# Side-chain replacements in a nanobody against a Parabasalia SAD domain protein

The target was the threonyl/alanyl tRNA synthetase SAD domain-containing protein from Parabasalia.

Target sequence: MSHKNYDPPMHTTEHILNRTMDNIFKCGRSIGTHLEKKKSKCDYPLNRDLTPEEKKLIENTVNGVLAKNLEVKAIFLPPAEAAKLVDISKLPEGATDADIRIIQIGDYDNCACIGPHVAKTGDIKGRFKITSTSLEQNGICRIRWTCK

Starting nanobody, numbered sequentially: DVQLVESGGGLVQPGGSLRLSCAASGRTLSNYDTGWFRQAPGKAREFVVAIFSGGGTVDAVSLEGRFTISRDNAKNTVYLQINSLRPEDTAVYYCASDRRYYGGSILDPEAYAYWGQGTLVTVSS

Computed backbone of the complex, before any changes:
């Protein structure tokens, strides 16, 4: 999916949220992302909504990672080496004919990604906050969030 | 077979610090999520902090950052550093590992396959 015009602070925050969600729930990264400068949403196949304690854990964790001022680097690796860091099986056909761009956020996350990001997580001046969650059709948990 | 052995518990004064250890055998802890839970008398076992196989950590918001987890891969051991101890931190502390996907989050004790026997921390004036 295209990331070409994502706001860099929101896009980097979305990567941190994805790693955080996969860590806490083993649910993988978002399967439906919409990023706007003032609000965003991500979709996860949890088959349930989140509890208040889970929402607080997610917020605390994402904001903790942001506060570490981690470096955000783009590296380019051949597909065989990229596969050691990220799942390349879901990339579009033909994407593995060349080096794969991987966004590294310190030692916290690696993600194949072509969109813009900040240089360091401390450059993101807002606080991550979950504004609502809901259980959607087909077992999708939608997280709506801001980083103001 | 998998064994997790906690150590380092004991009697500590309020405001003190303590470091607990969880040594594992039969399993390489860096391949799995490992968490610390605690259980005070008459209460349910509650989540304290966890380290993921990938190295990231999460901690319970209610504990105000006083609990820090770390892992020494060479010793196959996970540590819990507890600072600014309070009487309400008195509990048996348990190490748990090998988080199952089914039905649970990192917070859920039932999501973990293996448990240690626990180590008692007592905070008294």
């Amino acid at each position: 999916m295209s990331h070409k015009n994502y706001d860099p602070p929101m896009h980097t925050t979305e990567h941190i949220l994805n790693r955080t969600m996969d860590n806490i729930f083993k649910c993988g990264r978002s399967i439906g992302t919409h990023l706007e400068k003032k609000k965003s949403k991500c979709d996860y196949p949890l088959n349930r909504d989140l509890t208040p304690e889970e929402k607080k854990l997610i917020e605390n964790t994402v904001n903790g990672v942001l506060a570490k001022n981690l470096e955000v680097k783009a590296i380019f690796l051949p597909p065989a080496e990229a596969a050691k860091l990220v799942d390349i099986s879901k990339l579009p056909e033909g994407a593995t004919d060349a080096d794969i761009r991987i966004i590294q956020i310190g030692d916290y996350d690696n993600c194949a990604c072509i969109g813009p990001h900040v240089a360091k997580t401390g450059d993101i001046k807002g606080r991550f906050k979950i504004t609502s969650t809901s259980l959607e059709q087909n077992g999708i948990c939608r997280i709506r969030w801001t980083c103001k | 077979d998998v064994q997790l052995v906690e150590s380092g518990g004991g009697l500590v004064q309020p405001g003190g610090s303590l470091r607990l250890s969880c040594a594992a055998s039969g399993r390489t802890l860096s391949n799995y999520d490992t968490g610390w839970f605690r259980q005070a008398p008459g209460k349910a076992r509650e989540f304290v902090v966890a380290i993921f196989s990938g190295g990231g950590t999460v901690d319970a918001v209610s504990l105000e950052g006083r609990f820090t987890i770390s892992r020494d891969n060479a010793k196959n051991t996970v540590y819990l550093q507890i600072n600014s101890l309070r009487p309400e931190d008195t509990a048996v502390y348990y190490c748990a590992s090998d988080r199952r996907y089914y039905g649970g989050s990192i917070l859920d004790p039932e999501a973990y396959a293996y448990w240690g026997q626990g180590t008692l921390v007592t905070v008294s004036s």

Nothing was measured at the bench: all structures and effects on binding were computed.

## Phe52Tyr

The first candidate, Phe52Tyr in CDR2, came out far behind the starting design in the prediction. Phe52 had rested against target Asn23 and Ile24, whereas the tyrosine variant could not be placed reliably. The site may lack room for an added hydroxyl.

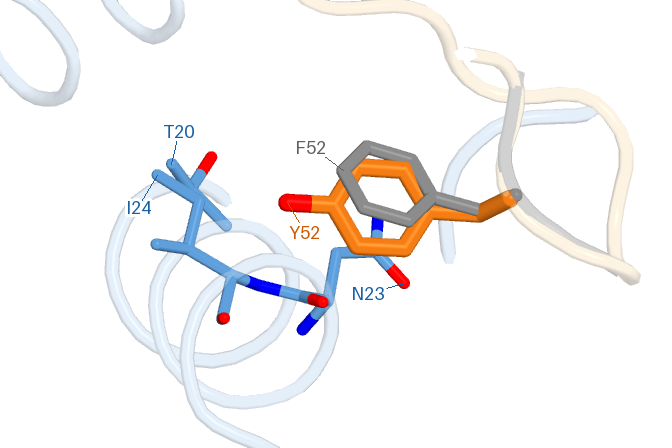
Phe52Tyr overlaid on the earlier pose, with the old side chain gray, the new one orange, and target Thr20, Asn23 and Ile24 blue. The close-ups each come from a single predicted structure, whose polar contacts are dashed; the text follows the consensus of the predictions, so the two can differ.

## Tyr102Arg

Tyr102Arg in CDR3 was predicted to be beneficial and became the current lead. The tyrosine had no stable partner, while arginine lay against target Cys27, perhaps owing to its longer reach. Binder Phe52 lost contact with target Ile24, as did binder Val58 with target Thr61.

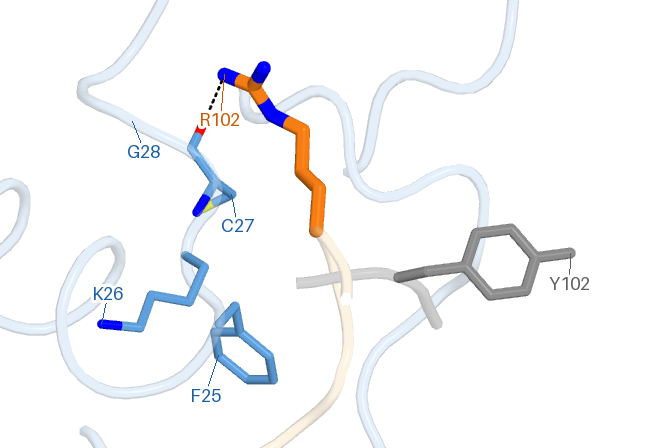
Tyr102Arg near target Phe25, Lys26, Cys27 and Gly28, with the old binder overlaid on the new pose.

## Arg100Gly

Arg100Gly in CDR3 scored above the current lead and was kept. Neither residue engaged the target steadily, so the effect was probably indirect, perhaps through loop flexibility. Binder Phe52 regained target Ile24, and binder Val58 met Ile24 and Thr61. Binder Arg99 lost its hydrogen bonds to the target backbone but also escaped the like charge of target Lys26.

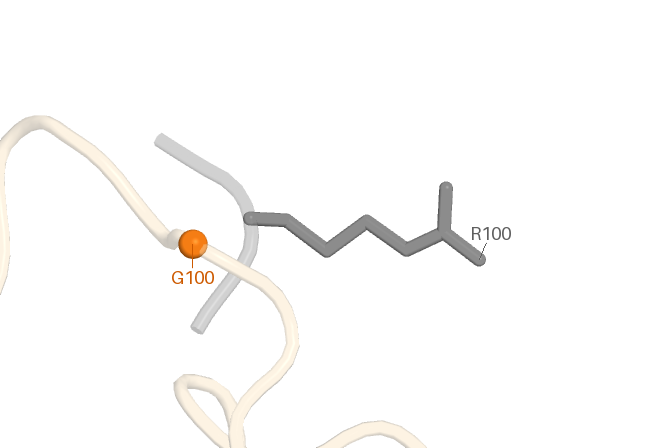
Arg100Gly, with no target residue near enough to draw.

## Gly56Arg

Gly56Arg in CDR2 gave a poorer predicted binder than the current lead. Glycine had only grazed target Tyr108; arginine leaned on it and hydrogen-bonded to the backbone of target Asp107 and Tyr108. Binder Val58 lost target Ile24, but the contacts did not clearly explain the setback.

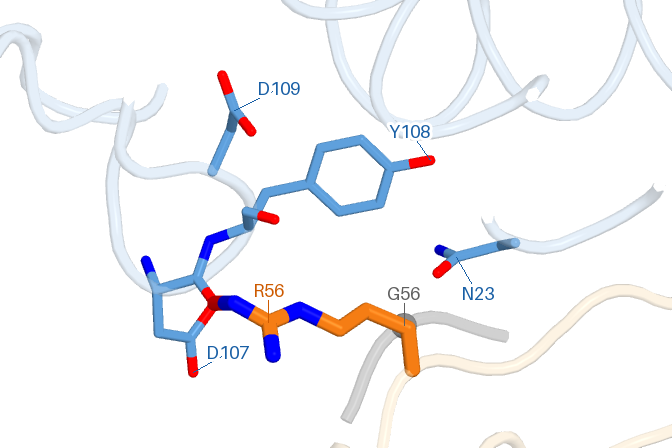
Gly56Arg beside target Asn23, Asp107, Tyr108 and Asp109.

## Ile106Pro

Ile106Pro in CDR3 was computed to be strongly unfavorable. Isoleucine had held target Ile24 through both side-chain packing and a main-chain hydrogen bond, and the variant had no dependable pose. Proline lacks an amide hydrogen and constrains the backbone, either of which could disrupt that pairing.

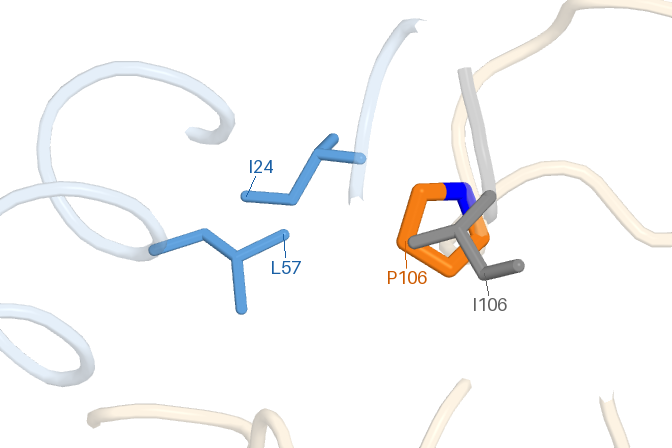
Ile106Pro beside target Ile24 and Leu57.

## Leu107His

With Leu107His in CDR3, the candidate scored far below the current lead. Leucine had nestled against target Glu53, Glu54 and Leu57; with histidine, no convincing complex emerged. A polar ring probably suited the nonpolar parts of those side chains less well.

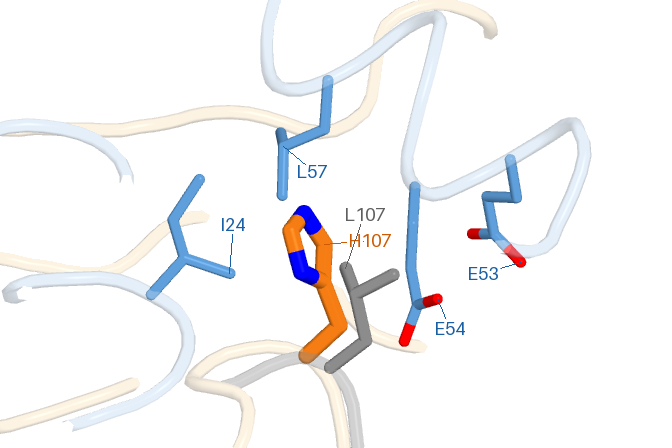
Leu107His overlaid on the earlier pose, near target Ile24, Glu53, Glu54 and Leu57.

## Gly54Arg/Tyr101Ala/Ser105Ala

Gly54Arg/Tyr101Ala/Ser105Ala was predicted to be highly deleterious. In CDR2, Gly54 had skimmed target Asp107, while Arg54 formed a salt bridge with target Asp22 but approached the positive Arg19. In CDR3, Ala101 lost a light contact with target Phe25, and Ala105 lost serine's hydrogen bond to target Glu54. Any of these replacements could have contributed.

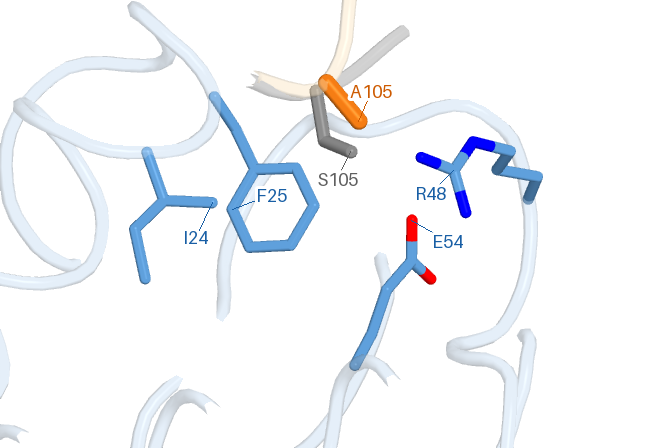
Ser105Ala among target Ile24, Phe25, Arg48 and Glu54.

## Asp33Tyr/Phe52Tyr/Gly56Ala/Ile106Ser

Spanning all three CDRs, Asp33Tyr/Phe52Tyr/Gly56Ala/Ile106Ser was a much poorer predicted binder, and its pose was uncertain. It removed the charge that paired Asp33 with target Lys26 and the hydrophobic side chain that Ile106 offered target Ile24. Phe52Tyr, already damaging alone, may have been enough to cause the decline.

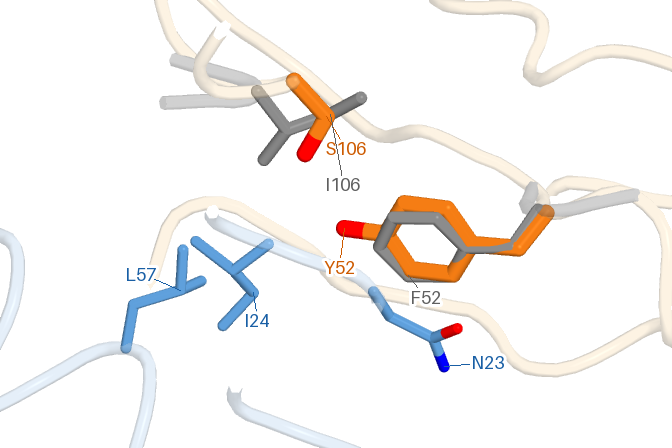
Phe52Tyr and Ile106Ser overlaid on the earlier pose, near target Asn23, Ile24 and Leu57.

## Asp33Asn/Gly100Arg/Arg102Tyr/Ile106Val

Asp33Asn/Gly100Arg/Arg102Tyr/Ile106Val came out behind in the prediction. Valine preserved isoleucine's contacts with target Ile24, but neutral Asn33 in CDR1 lost the salt bridge to target Lys26. The restored Arg100 and Tyr102 merely brushed that lysine. Undoing earlier gains and removing the charge were both plausible costs.

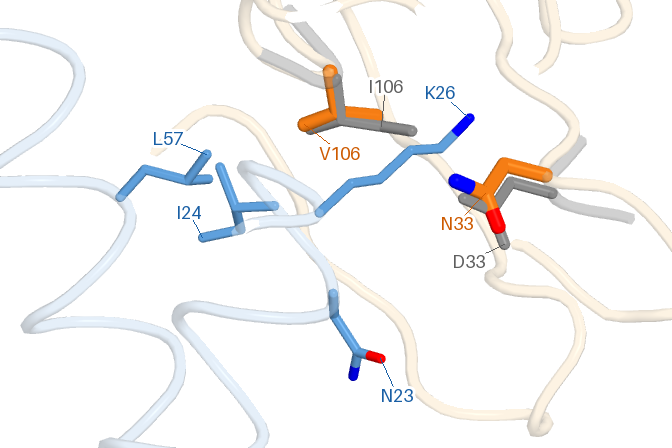
Ile106Val and Asp33Asn with target Asn23, Ile24, Lys26 and Leu57.

## Gly54Asn/Gly56Ser/Gly104Arg

Gly54Asn/Gly56Ser/Gly104Arg was computed to be favorable and became the current lead. The glycines had made only glancing contacts. In CDR2, Asn54 now hydrogen-bonded to target Asn23 and Ser56 rested on target Tyr108, while Arg104 in CDR3 stayed marginal. Small polar groups may have fitted CDR2 better than the arginines tried earlier, although no replacement here was tested alone.

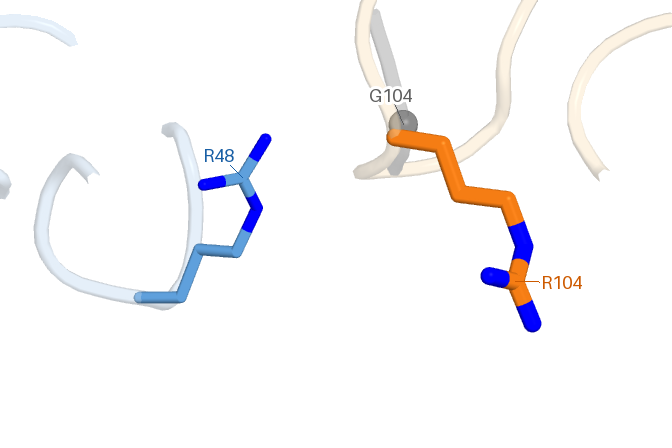
Gly104Arg near target Arg48.

## Asp33Pro/Asn54His/Asp59Met/Ser105Tyr

The candidate carrying Asp33Pro/Asn54His/Asp59Met/Ser105Tyr scored far below the current lead and could not be positioned with confidence. Asp33, Asn54 and Ser105 had made polar interactions with target Lys26, Asn23 and Glu54, respectively, while Asp59 had been peripheral. Losing those groups, or crowding a tyrosine into serine's place, might have been responsible.

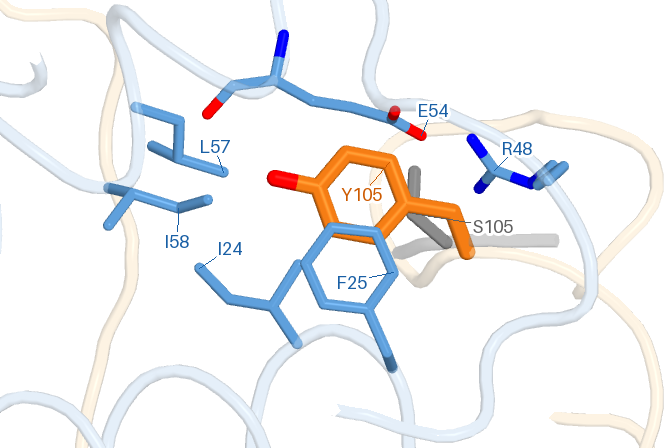
Ser105Tyr overlaid on the earlier pose, amid target residues including Phe25, Glu54 and Leu57.

## Ser56Thr/Gly100Tyr/Tyr101Val/Gly103Ser

Ser56Thr/Gly100Tyr/Tyr101Val/Gly103Ser fell far behind in the prediction. Thr56 added a hydrogen bond to target Asn23, Ser103 kept a backbone bond to target Arg48, and Tyr100 found no stable partner. Tyr101, however, had covered target Ile24, Phe25 and Lys26, whereas valine scarcely reached Phe25. The missing ring was a plausible cause, though binder Val58 also lost target Thr61.

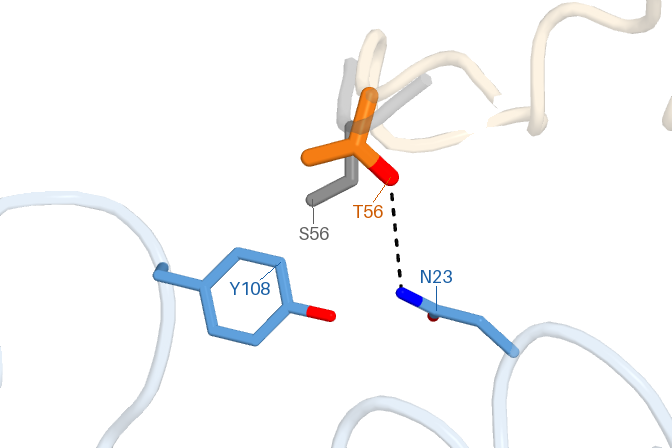
Ser56Thr beside target Asn23 and Tyr108.

## Asn31Ser

Asn31Ser in CDR1 was predicted to be about neutral and was not retained. Consistent with this, neither side chain made lasting contact with the target.

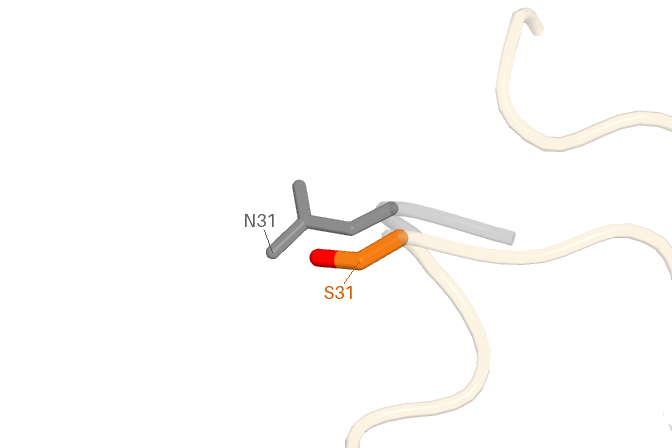
Asn31Ser, with no target residue within drawing range.

## Asp33Thr/Ser53Lys/Thr57Ser/Arg99Gly

Asp33Thr/Ser53Lys/Thr57Ser/Arg99Gly came out ahead in the prediction and became the current lead. None of the new residues, spread over all three CDRs, touched the target steadily. Target Lys26 switched its salt bridge from binder Asp33 to Asp98, and removing nearby Arg99 may have eased repulsion. In CDR2, Ser56 took over the hydrogen bond to target Asn23, while Asn54 bonded to the backbone of target Tyr108. The gain could not be assigned to any one replacement.

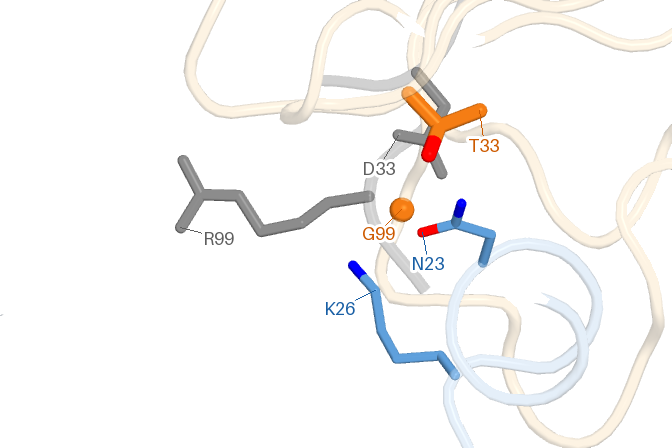
Asp33Thr and Arg99Gly near target Asn23 and Lys26.

## Phe52Pro

Phe52Pro in CDR2 produced a far poorer predicted binder. Proline retained contact with target Asn23 but not Ile24, and the nanobody shifted. New contacts formed, but binder Asn54 and Ser56 lost their hydrogen bonds, suggesting that the phenyl ring had helped seat the loop.

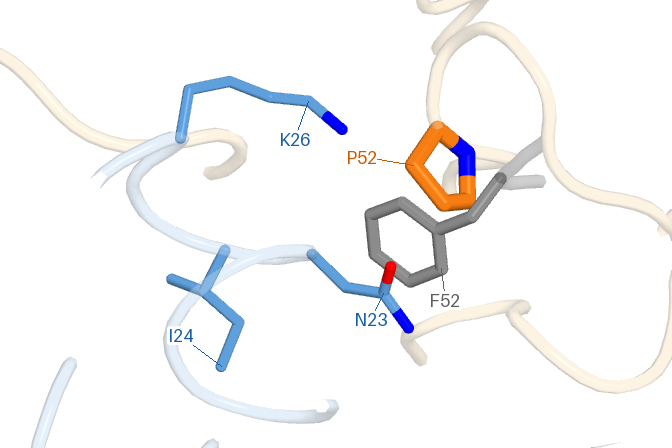
Phe52Pro beside target Asn23, Ile24 and Lys26.

## Asp98Leu

Asp98Leu in CDR3 was computed to be unfavorable. Leucine still touched target Lys26 but could not form aspartate's salt bridge. Binder Tyr101 also lost its hydrogen bond to the target Asn23 backbone and its packing against Ile24 and Phe25, so the charge pair may have helped position that ring.

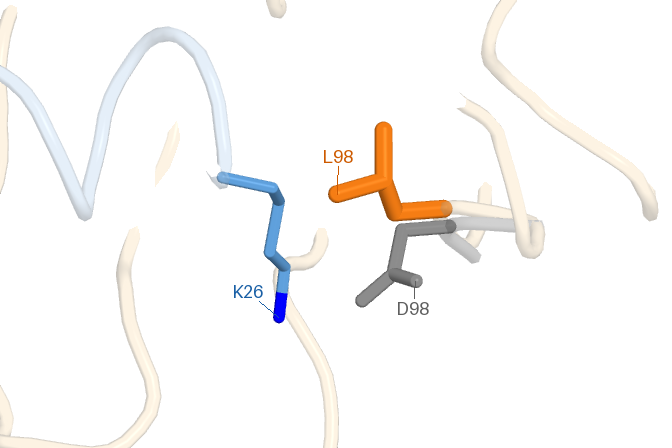
Asp98Leu beside target Lys26.

## The final design and what the target prefers

The best design combined Asp33Thr/Ser53Lys/Gly54Asn/Gly56Ser/Thr57Ser/Arg99Gly/Arg100Gly/Tyr102Arg/Gly104Arg. It was a far better predicted binder than the start, with a confidently modelled interface.

Final sequence: DVQLVESGGGLVQPGGSLRLSCAASGRTLSNYTTGWFRQAPGKAREFVVAIFKNGSSVDAVSLEGRFTISRDNAKNTVYLQINSLRPEDTAVYYCASDGGYRGRSILDPEAYAYWGQGTLVTVSS

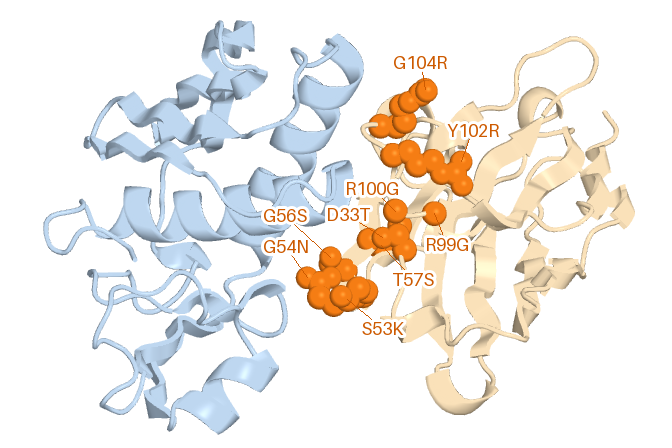
The final complex, with the target pale blue, the binder pale orange and the changed side chains as orange spheres.

The predictions favored a hydrophobic center over target Ile24 and Leu57, supplied by binder Phe52, Val58, Ile106 and Leu107, with the backbone at 106 free to hydrogen-bond. Beside it, they favored aromatic Tyr101 across target Ile24 to Lys26, and an acidic partner for Lys26, finally binder Asp98. Small polar binder residues completed the site: Asn54 and Ser56 toward target Asn23 and Tyr108, and Ser105 toward target Glu54.

In the binder, the predictions argued against tyrosine or proline at 52, arginine at 56, leucine at 98, proline at 106 and histidine at 107. Extra contacts did not guarantee better predicted binding, and some gains came from residues that made no steady contact themselves.